# Tuning a minibinder against molybdopterin-guanine dinucleotide biosynthesis protein B

The target is molybdopterin-guanine dinucleotide biosynthesis protein B, a bacterial protein associated with molybdenum cofactor production.

Target sequence: MKVLGLAGWSGAGKTTLIEKLIPLCGADGLKVTLIKQTHHDVDIDQPGKDSWRARQAGAHEVLLASGRRWALMHERRDGAEPGLQDLLARLAPVDLVLVEGCKREVIPKLEVHRRANNQPWLYPGDAAIVAVASDMAPPGGMLRLDLNDVAAIYQFIRTTMGV

Its site consists mostly of loops, bordered by helix and strand residues, and offers both nonpolar side chains and exposed backbone. The binder is an 80-residue miniprotein.

Starting binder sequence: HEEHRLVSQATYYLATAYQEINWAPEKERKRLVVLLNKDGKELRAYPATKKDARKVAAAARKKLREKFGGRFKVTVRPRQ

Predicted complex (target, then binder):
Amino acid sequence: MKVLGLAGWSGAGKTTLIEKLIPLCGADGLKVTLIKQTHHDVDIDQPGKDSWRARQAGAHEVLLASGRRWALMHERRDGAEPGLQDLLARLAPVDLVLVEGCKREVIPKLEVHRRANNQPWLYPGDAAIVAVASDMAPPGGMLRLDLNDVAAIYQFIRTTMGV
Amino acid sequence: HEEHRLVSQATYYLATAYQEINWAPEKERKRLVVLLNKDGKELRAYPATKKDARKVAAAARKKLREKFGGRFKVTVRPRQ
Repeated sequence: MKVLGLAGWSGAGKTTLIEKLIPLCGADGLKVTLIKQTHHDVDIDQPGKDSWRARQAGAHEVLLASGRRWALMHERRDGAEPGLQDLLARLAPVDLVLVEGCKREVIPKLEVHRRANNQPWLYPGDAAIVAVASDMAPPGGMLRLDLNDVAAIYQFIRTTMGV
Repeated sequence: HEEHRLVSQATYYLATAYQEINWAPEKERKRLVVLLNKDGKELRAYPATKKDARKVAAAARKKLREKFGGRFKVTVRPRQ
């Protein structure tokens, strides 16, 4: 199972790139998982649903299963935030894991950067960034991929990571 | 740009060696794991604890030798 972080400022195009990469993986028969780490309190359920009500009543977990999909909702009440390695250990085996929200993690990363976003490059302060995907050339000796050439970015991932 | 691709690949293997380690707090990372070219130029530097730096350097050296021969080196040095 291979792990790649997507680093970049808000508005750089990380989510858009992820949404374009996933179908390319699928067309080649690669299984891909997305981990999105966020510090904001997020409820992925709707108030009033049976699963939501069970969690409000104090259920430790709710497993919702159907013929096409299932979801395990784990309520973290007193535990520390899980580290990335803990999250990876819970995944079913896949070929590629994409990680968004990996600023502090030391994993291989692709920096997503856009001139119009007017934010500084991340790679000078993060040695784990292996390349940048940008619409402009980075200063210095960093490999640049064209942000708008998703096929080239995908091939870079395939060849570099051996997936 | 071919040199940049080789450095990118070497960076990938070094960073991958890191991802298998629990992340120590920044203040405890008193060593650098350093990727060098064959001429001794520092290309990348990763902060780590002394223990973790040795583990990462050993794993990375093995992989880099397999993939690139003597083109890249990995050292550990004090941070600062």

The binder's first helix lies across target P108, A128, V130, G141, L143, T160 and M161. The following loop reaches target Q85, V106 and I107, while the binder's second strand passes target A127.

All structures and binding effects here are predicted by computation, and none is measured. Each mutant is built from the running best and compared with it, beginning with the starting design.

## The second strand and the later part of the first helix

Problem 1. Would you expect R to L at position 44 to loosen the binder's hold on the target?

Solution. Yes, the predicted hold loosens. Binder R44, on the second strand, only grazes target A127, I129, G141 and M142, yet with leucine the binder has no reliable placement. A long, charged side chain may suit this margin better than a nonpolar one, though such light contacts do not settle the cause. The starting design stays.

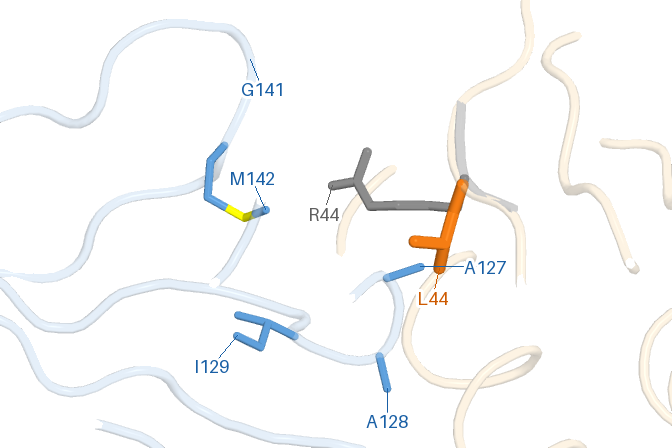
R to L at position 44, overlaid on the earlier pose, with the old side chain gray, the new one orange, and target A127, A128, I129, G141 and M142 blue. In every panel, a dashed line is a polar contact in that particular model; the description keeps to bonds found in a majority of the models.

Problem 2. T to I at position 16: good idea or bad idea for predicted binding?

Solution. Bad idea; computed binding drops. Binder T16 sits on the first helix, just within reach of target P108. Isoleucine keeps the branched shape but trades the hydroxyl for more hydrocarbon, and the modelled complex becomes uncertain. The substitution is dropped.

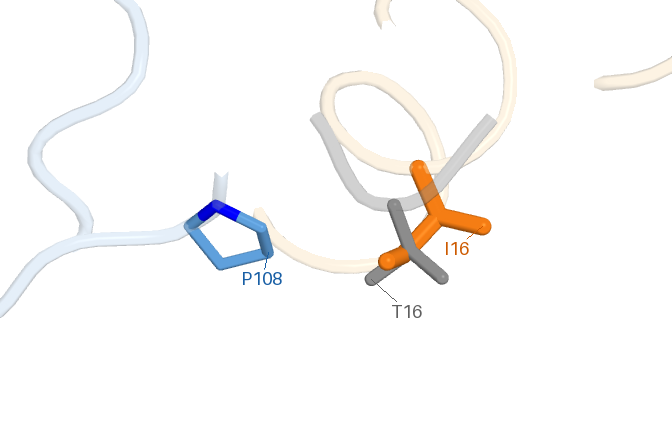
T to I at position 16, beside target P108.

Problem 3. Which better describes the mutant with T to Y at position 16: a stronger predicted binder than the running best, or a weaker one?

Solution. A weaker one, by prediction. Aromatic rings often stack against proline, but replacing threonine's faint contact with target P108 yields no dependable arrangement. Both isoleucine and tyrosine are larger than threonine, which suggests limited room here. Binder T16 stays.

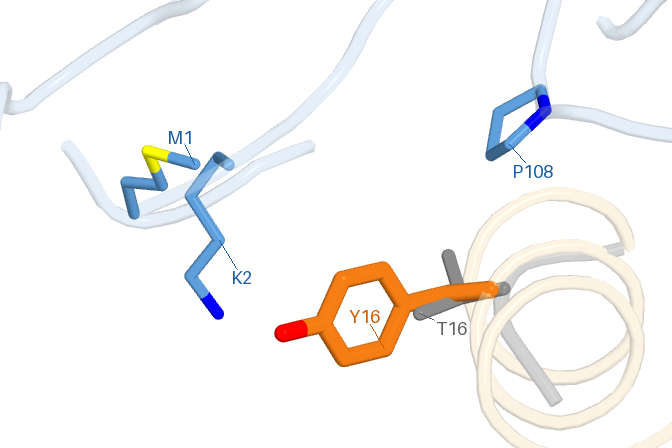
T to Y at position 16, with target M1, K2 and P108.

Problem 4. Would the binder be expected to bind better or worse after A to M at position 15?

Solution. Worse, the prediction says. Binder A15 rests its methyl group on target P108 and A128. With methionine no convincing complex emerges, perhaps because the long side chain cannot fit between the helix and those loops. The running best is unchanged.

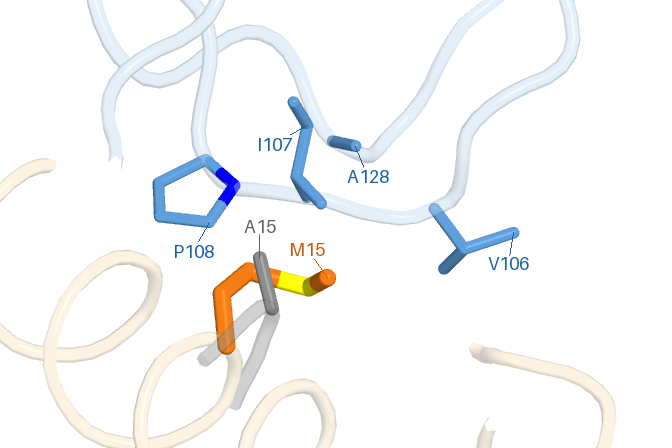
A to M at position 15, with target V106, I107, P108 and A128.

## Along the helix face and into the loop

Problem 5. Would you expect S to R at position 8 to weaken the binder's grip?

Solution. Yes, the modelled grip weakens. Binder S8, on the first helix, hydrogen-bonds to the backbone of target V130 and lies against target L143. The arginine mutant cannot be placed with confidence. Serine must be close to the backbone to make that bond, so arginine probably demands too much space. Serine stays.

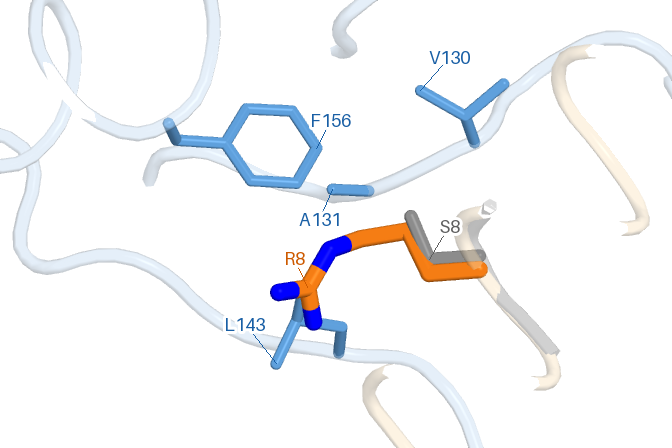
S to R at position 8, overlaid on the earlier pose, with target V130, A131, L143 and F156.

Problem 6. Is Y to E at position 12 a good or a bad idea for predicted binding?

Solution. A bad idea; expected affinity falls. Binder Y12 extends from the middle of the helix across target P108, T160 and M161. Glutamate leaves the binding geometry unresolved, plausibly because it removes a broad ring and brings charge to a largely nonpolar patch. Tyrosine is retained.

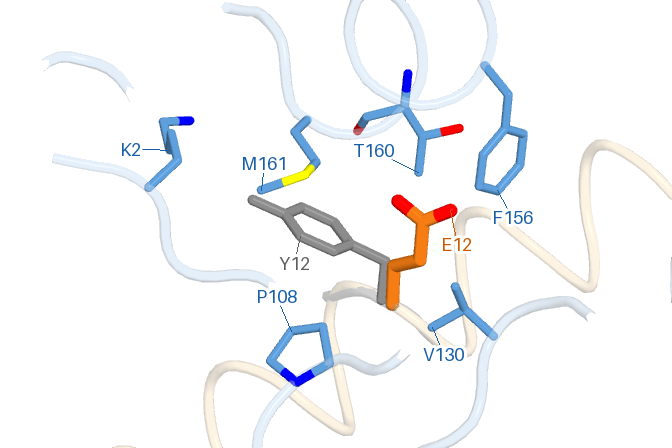
Y to E at position 12, overlaid on the earlier pose, with target P108, V130, F156, T160 and M161.

Problem 7. With H to Q at position 4 and A to V at position 15, is the mutant predicted to be a stronger or a weaker binder than the running best?

Solution. A stronger binder, as computed. Near the start of the helix, binder Q4 keeps histidine's contacts with target G141 and L143 and adds a hydrogen bond to the G141 backbone. Binder V15 keeps alanine's contacts with target P108 and A128 and also reaches V106 and I107. Compact valine may fill a space that methionine overruns.

Elsewhere, binder S8 shifts its packing from target L143 to F156, binder W23 shifts from target V106 to Q85, and binder Q19 loses its backbone hydrogen bond with target Q85. The substitutions arrive together, so neither can take the credit alone. Both enter the running best.

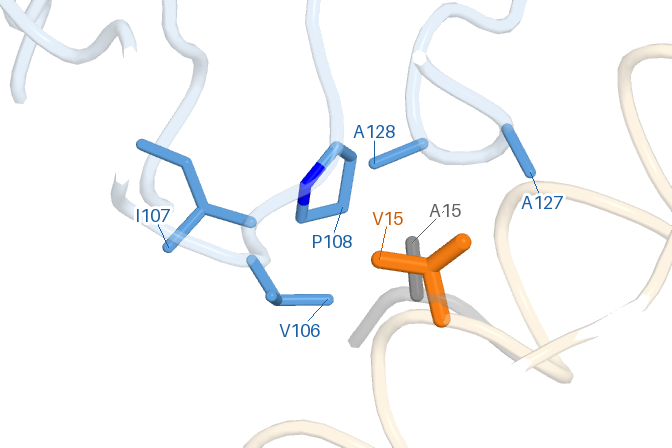
A to V at position 15, with target V106, I107, P108, A127 and A128.

Problem 8. Would modelled binding be better or worse after Q to I at position 4 and Y to M at position 12?

Solution. Far worse in the prediction, with no trustworthy pose. Isoleucine's side chain cannot hydrogen-bond to target G141, and methionine lacks the ring that covers target P108, T160 and M161. Either loss, or both, could be responsible. Neither substitution is kept.

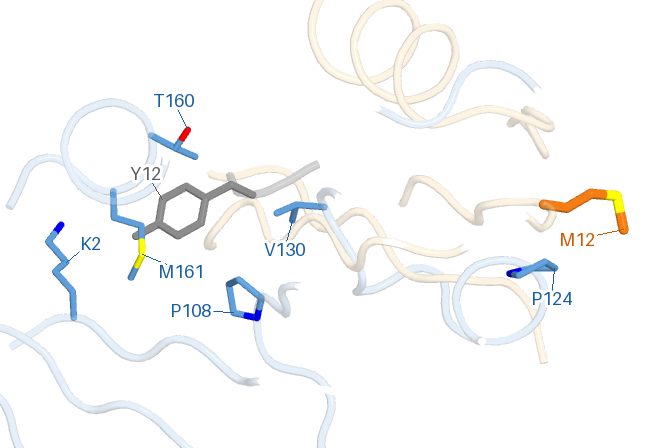
Y to M at position 12, overlaid on the earlier pose, with target P108, V130, T160 and M161.

Problem 9. Would you expect Q to L at position 19 to loosen the hold?

Solution. Yes, the computed hold loosens greatly. Binder Q19, in the loop after the helix, leans on target I107. Leucine seems a natural partner for isoleucine, yet the mutant's placement is uncertain. The loop may need a polar residue here, though the contact itself does not explain the loss. Glutamine stays.

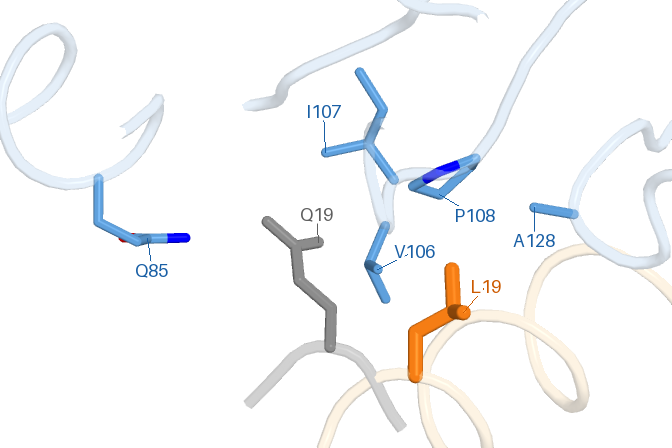
Q to L at position 19, with target Q85, V106, I107, P108 and A128.

## The second strand and the amino terminus

Problem 10. Y to L at position 46: good idea or bad idea for predicted binding?

Solution. Good idea; predicted affinity rises. Binder Y46, on the second strand, touches target A127 and hydrogen-bonds to its backbone. Leucine keeps the touch and gives up the bond. A smaller side chain may settle more easily here, and a hydrogen bond at an interface's edge can be worth little because water competes for it. Binder L46 is carried forward.

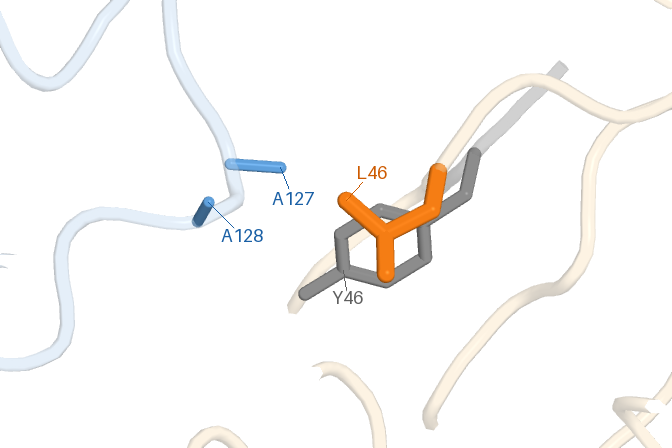
Y to L at position 46, with target A127 and A128.

Problem 11. Which better describes the mutant with H to S at position 1: a stronger predicted binder or a weaker one?

Solution. A much stronger binder, by prediction. At the tip of the binder, histidine and serine alike only skim target L143. Farther along, binder T16 now rests on target P108, while binder Y18 and Q19 leave target V106 and I107, respectively. Serine often stabilizes the start of a helix and might alter how this one sits, but the direct contacts do not explain so large a gain. Binder S1 joins the running best.

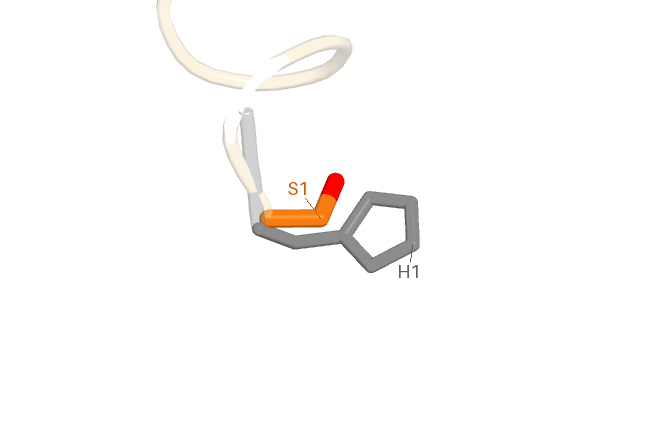
H to S at position 1, with no target residue near enough to be drawn.

## The first helix and its neighboring loop

Problem 12. Would you expect better or worse binding after R to L at position 5 and Y to F at position 12?

Solution. Much worse, as modelled. In the running best, binder R5 lies against target L143, and binder Y12 covers target P108, T160 and M161. The mutant has no well-defined docking. It loses both arginine's charge and tyrosine's hydroxyl from the helix, so the blame cannot be assigned to either. Both substitutions are discarded.

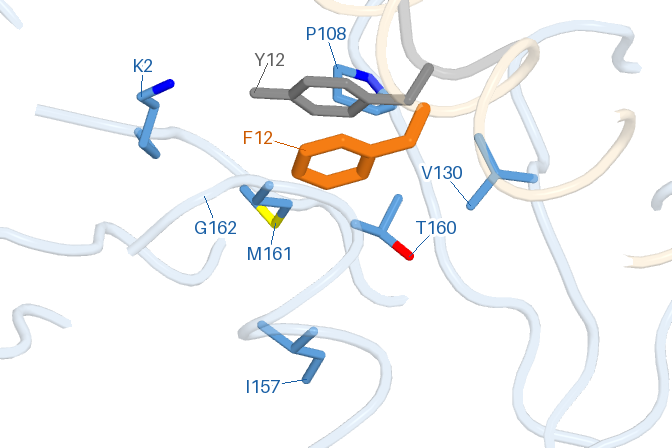
Y to F at position 12, overlaid on the earlier pose, with target K2, P108, V130, T160 and M161.

Problem 13. Would you expect R to K at position 5 to loosen the binder's hold?

Solution. Yes, the predicted hold loosens sharply. Lysine preserves the positive charge and the contact with target L143. However, binder T16 leaves target P108, and binder W23 loses a contact with target V106 that the running best has regained. Binder Y18 and Q19 return to target V106 and I107. Arginine's reach or shape may help seat the helix, since charge alone seems insufficient. Arginine stays.

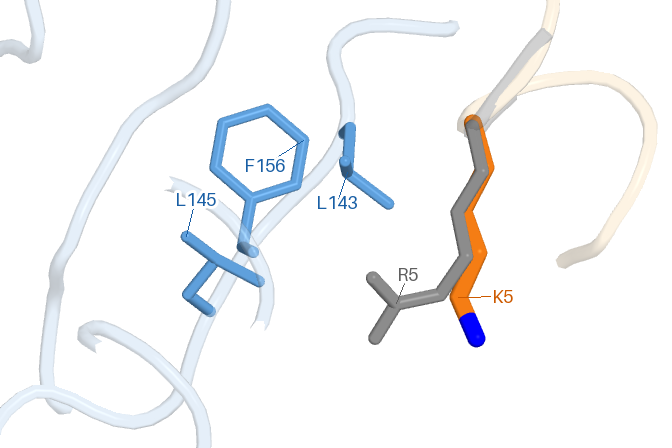
R to K at position 5, with target L143, L145 and F156.

Problem 14. Is N to D at position 22 a good or a bad idea for modelled binding?

Solution. A bad idea; computed binding drops steeply. Binder N22, in the loop, only brushes target Q85. Aspartate is nearly the same size but negatively charged, and no reliable complex results. Altered charge or hydrogen bonding may disturb the loop, although the faint contact cannot confirm that. Asparagine is retained.

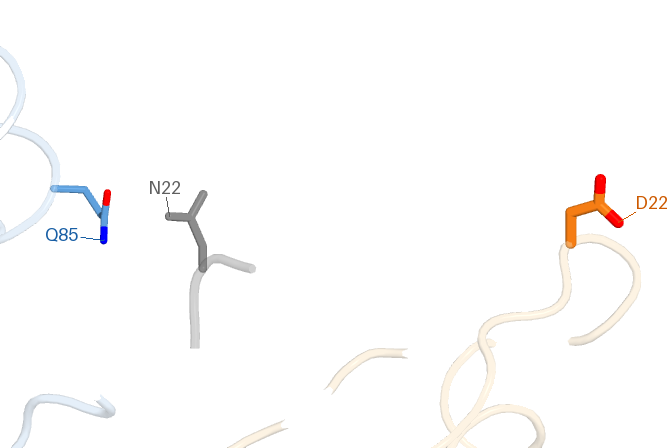
N to D at position 22, overlaid on the earlier pose, with target Q85.

Problem 15. Does Y to L at position 12 give a stronger or a weaker predicted binder than the running best?

Solution. A far weaker one, in the prediction. Leucine still meets target T160 and M161 but loses tyrosine's contact with target P108. Binder Q9 leaves target T160, binder T16 leaves target P108, and binder S8 trades target F156 for L143. Binder Y18 and Q19 regain target V106 and I107. Nonpolar character alone appears insufficient, and tyrosine's span across the patch probably matters. Binder Y12 stays.

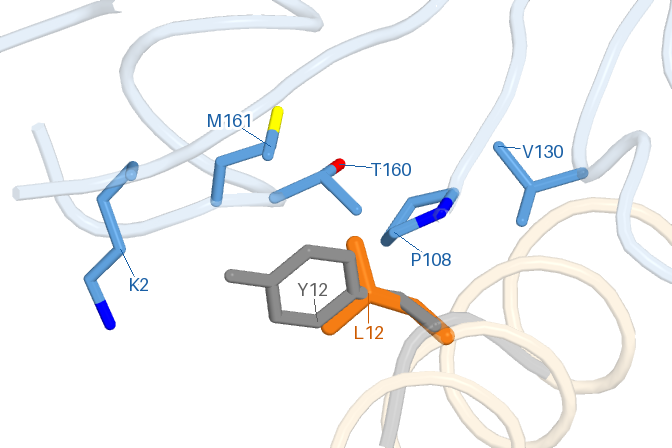
Y to L at position 12, with target K2, P108, V130, T160 and M161.

Problem 16. Would predicted binding be better or worse after T to K at position 11?

Solution. Worse, as computed. At this helix position, threonine and lysine both contact target V130. Binder R5 loses target L143 and binder R44 loses target M142, while binder S8, Y18 and Q19 pick up target L143, V106 and I107, respectively. A long, charged side chain beside valine may nudge the binder into a poorer fit. Threonine is kept.

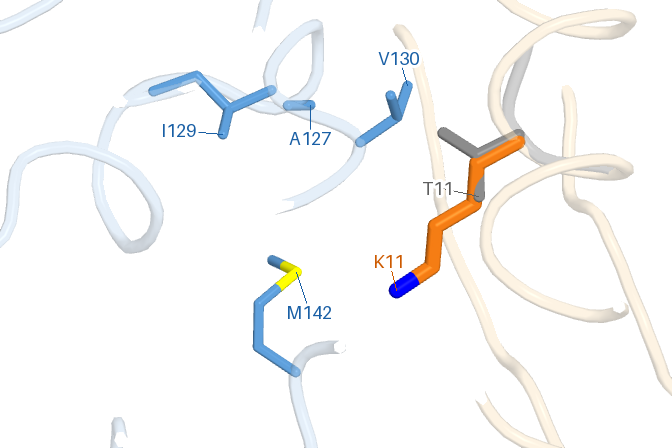
T to K at position 11, with target A127, I129, V130 and M142.

Problem 17. Would you expect S to M at position 8 to weaken the grip?

Solution. Yes, the modelled grip weakens greatly. Binder S8 hydrogen-bonds to the backbone of target V130 and nestles against target F156. Methionine lacks the hydroxyl, and its mutant has no credible placement. Together with the arginine result, this suggests a need for a small hydrogen-bonding side chain. Serine stays.

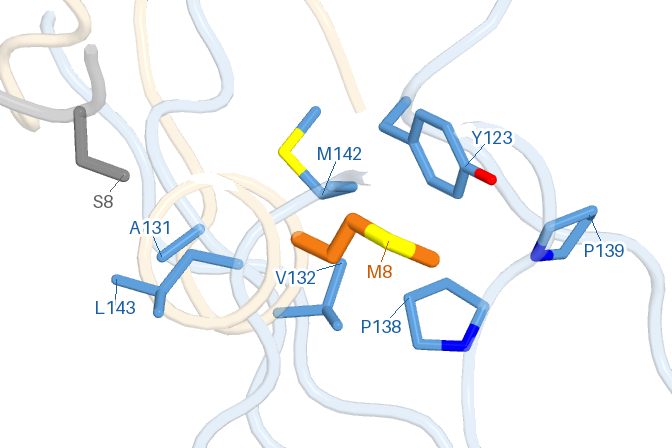
S to M at position 8, overlaid on the earlier pose, with target Y123, A131, V132, M142 and L143.

## The whole interface

The overall best is the mutant from Problem 11, which carries H to S at position 1, H to Q at position 4, A to V at position 15 and Y to L at position 46. Its interface is modelled with confidence, and it is predicted to bind far better than the starting design.

Final binder sequence: SEEQRLVSQATYYLVTAYQEINWAPEKERKRLVVLLNKDGKELRALPATKKDARKVAAAARKKLREKFGGRFKVTVRPRQ

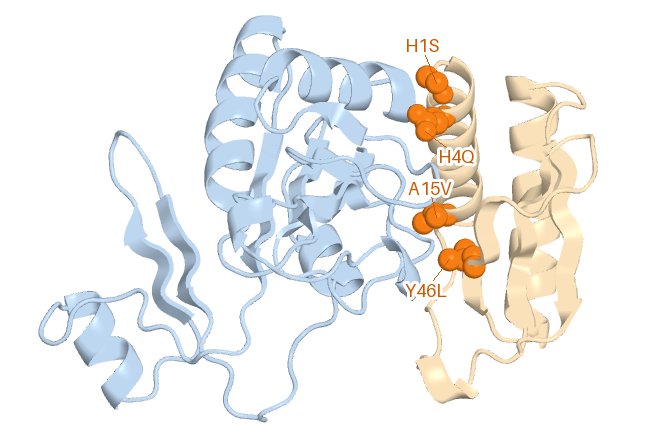
The final complex, with the target pale blue, the binder pale orange, and side chains that differ from the start as orange spheres.

The predictions favor an interface carried by one helix face. At its center, a small serine at binder position 8 bonds to the backbone of target V130, threonine at 11 rests against the same residue, and tyrosine at 12 spans target P108, T160 and M161. On either side, and favored as a pair, binder Q4 bonds to the backbone of target G141 and compact binder V15 fits among target V106, I107, P108 and A128.

Around that center, the predictions favor arginine at binder positions 5 and 44, against target L143 and M142 respectively, and threonine at 16, against target P108. They also prefer serine at binder position 1, leucine over tyrosine at 46, and neutral amides at 19 and 22. They disfavor long side chains at binder positions 8, 11 and 15, extra bulk at 16, and loss of the ring at 12. Even similar-looking replacements, lysine at 5 or aspartate at 22, carry a large predicted cost.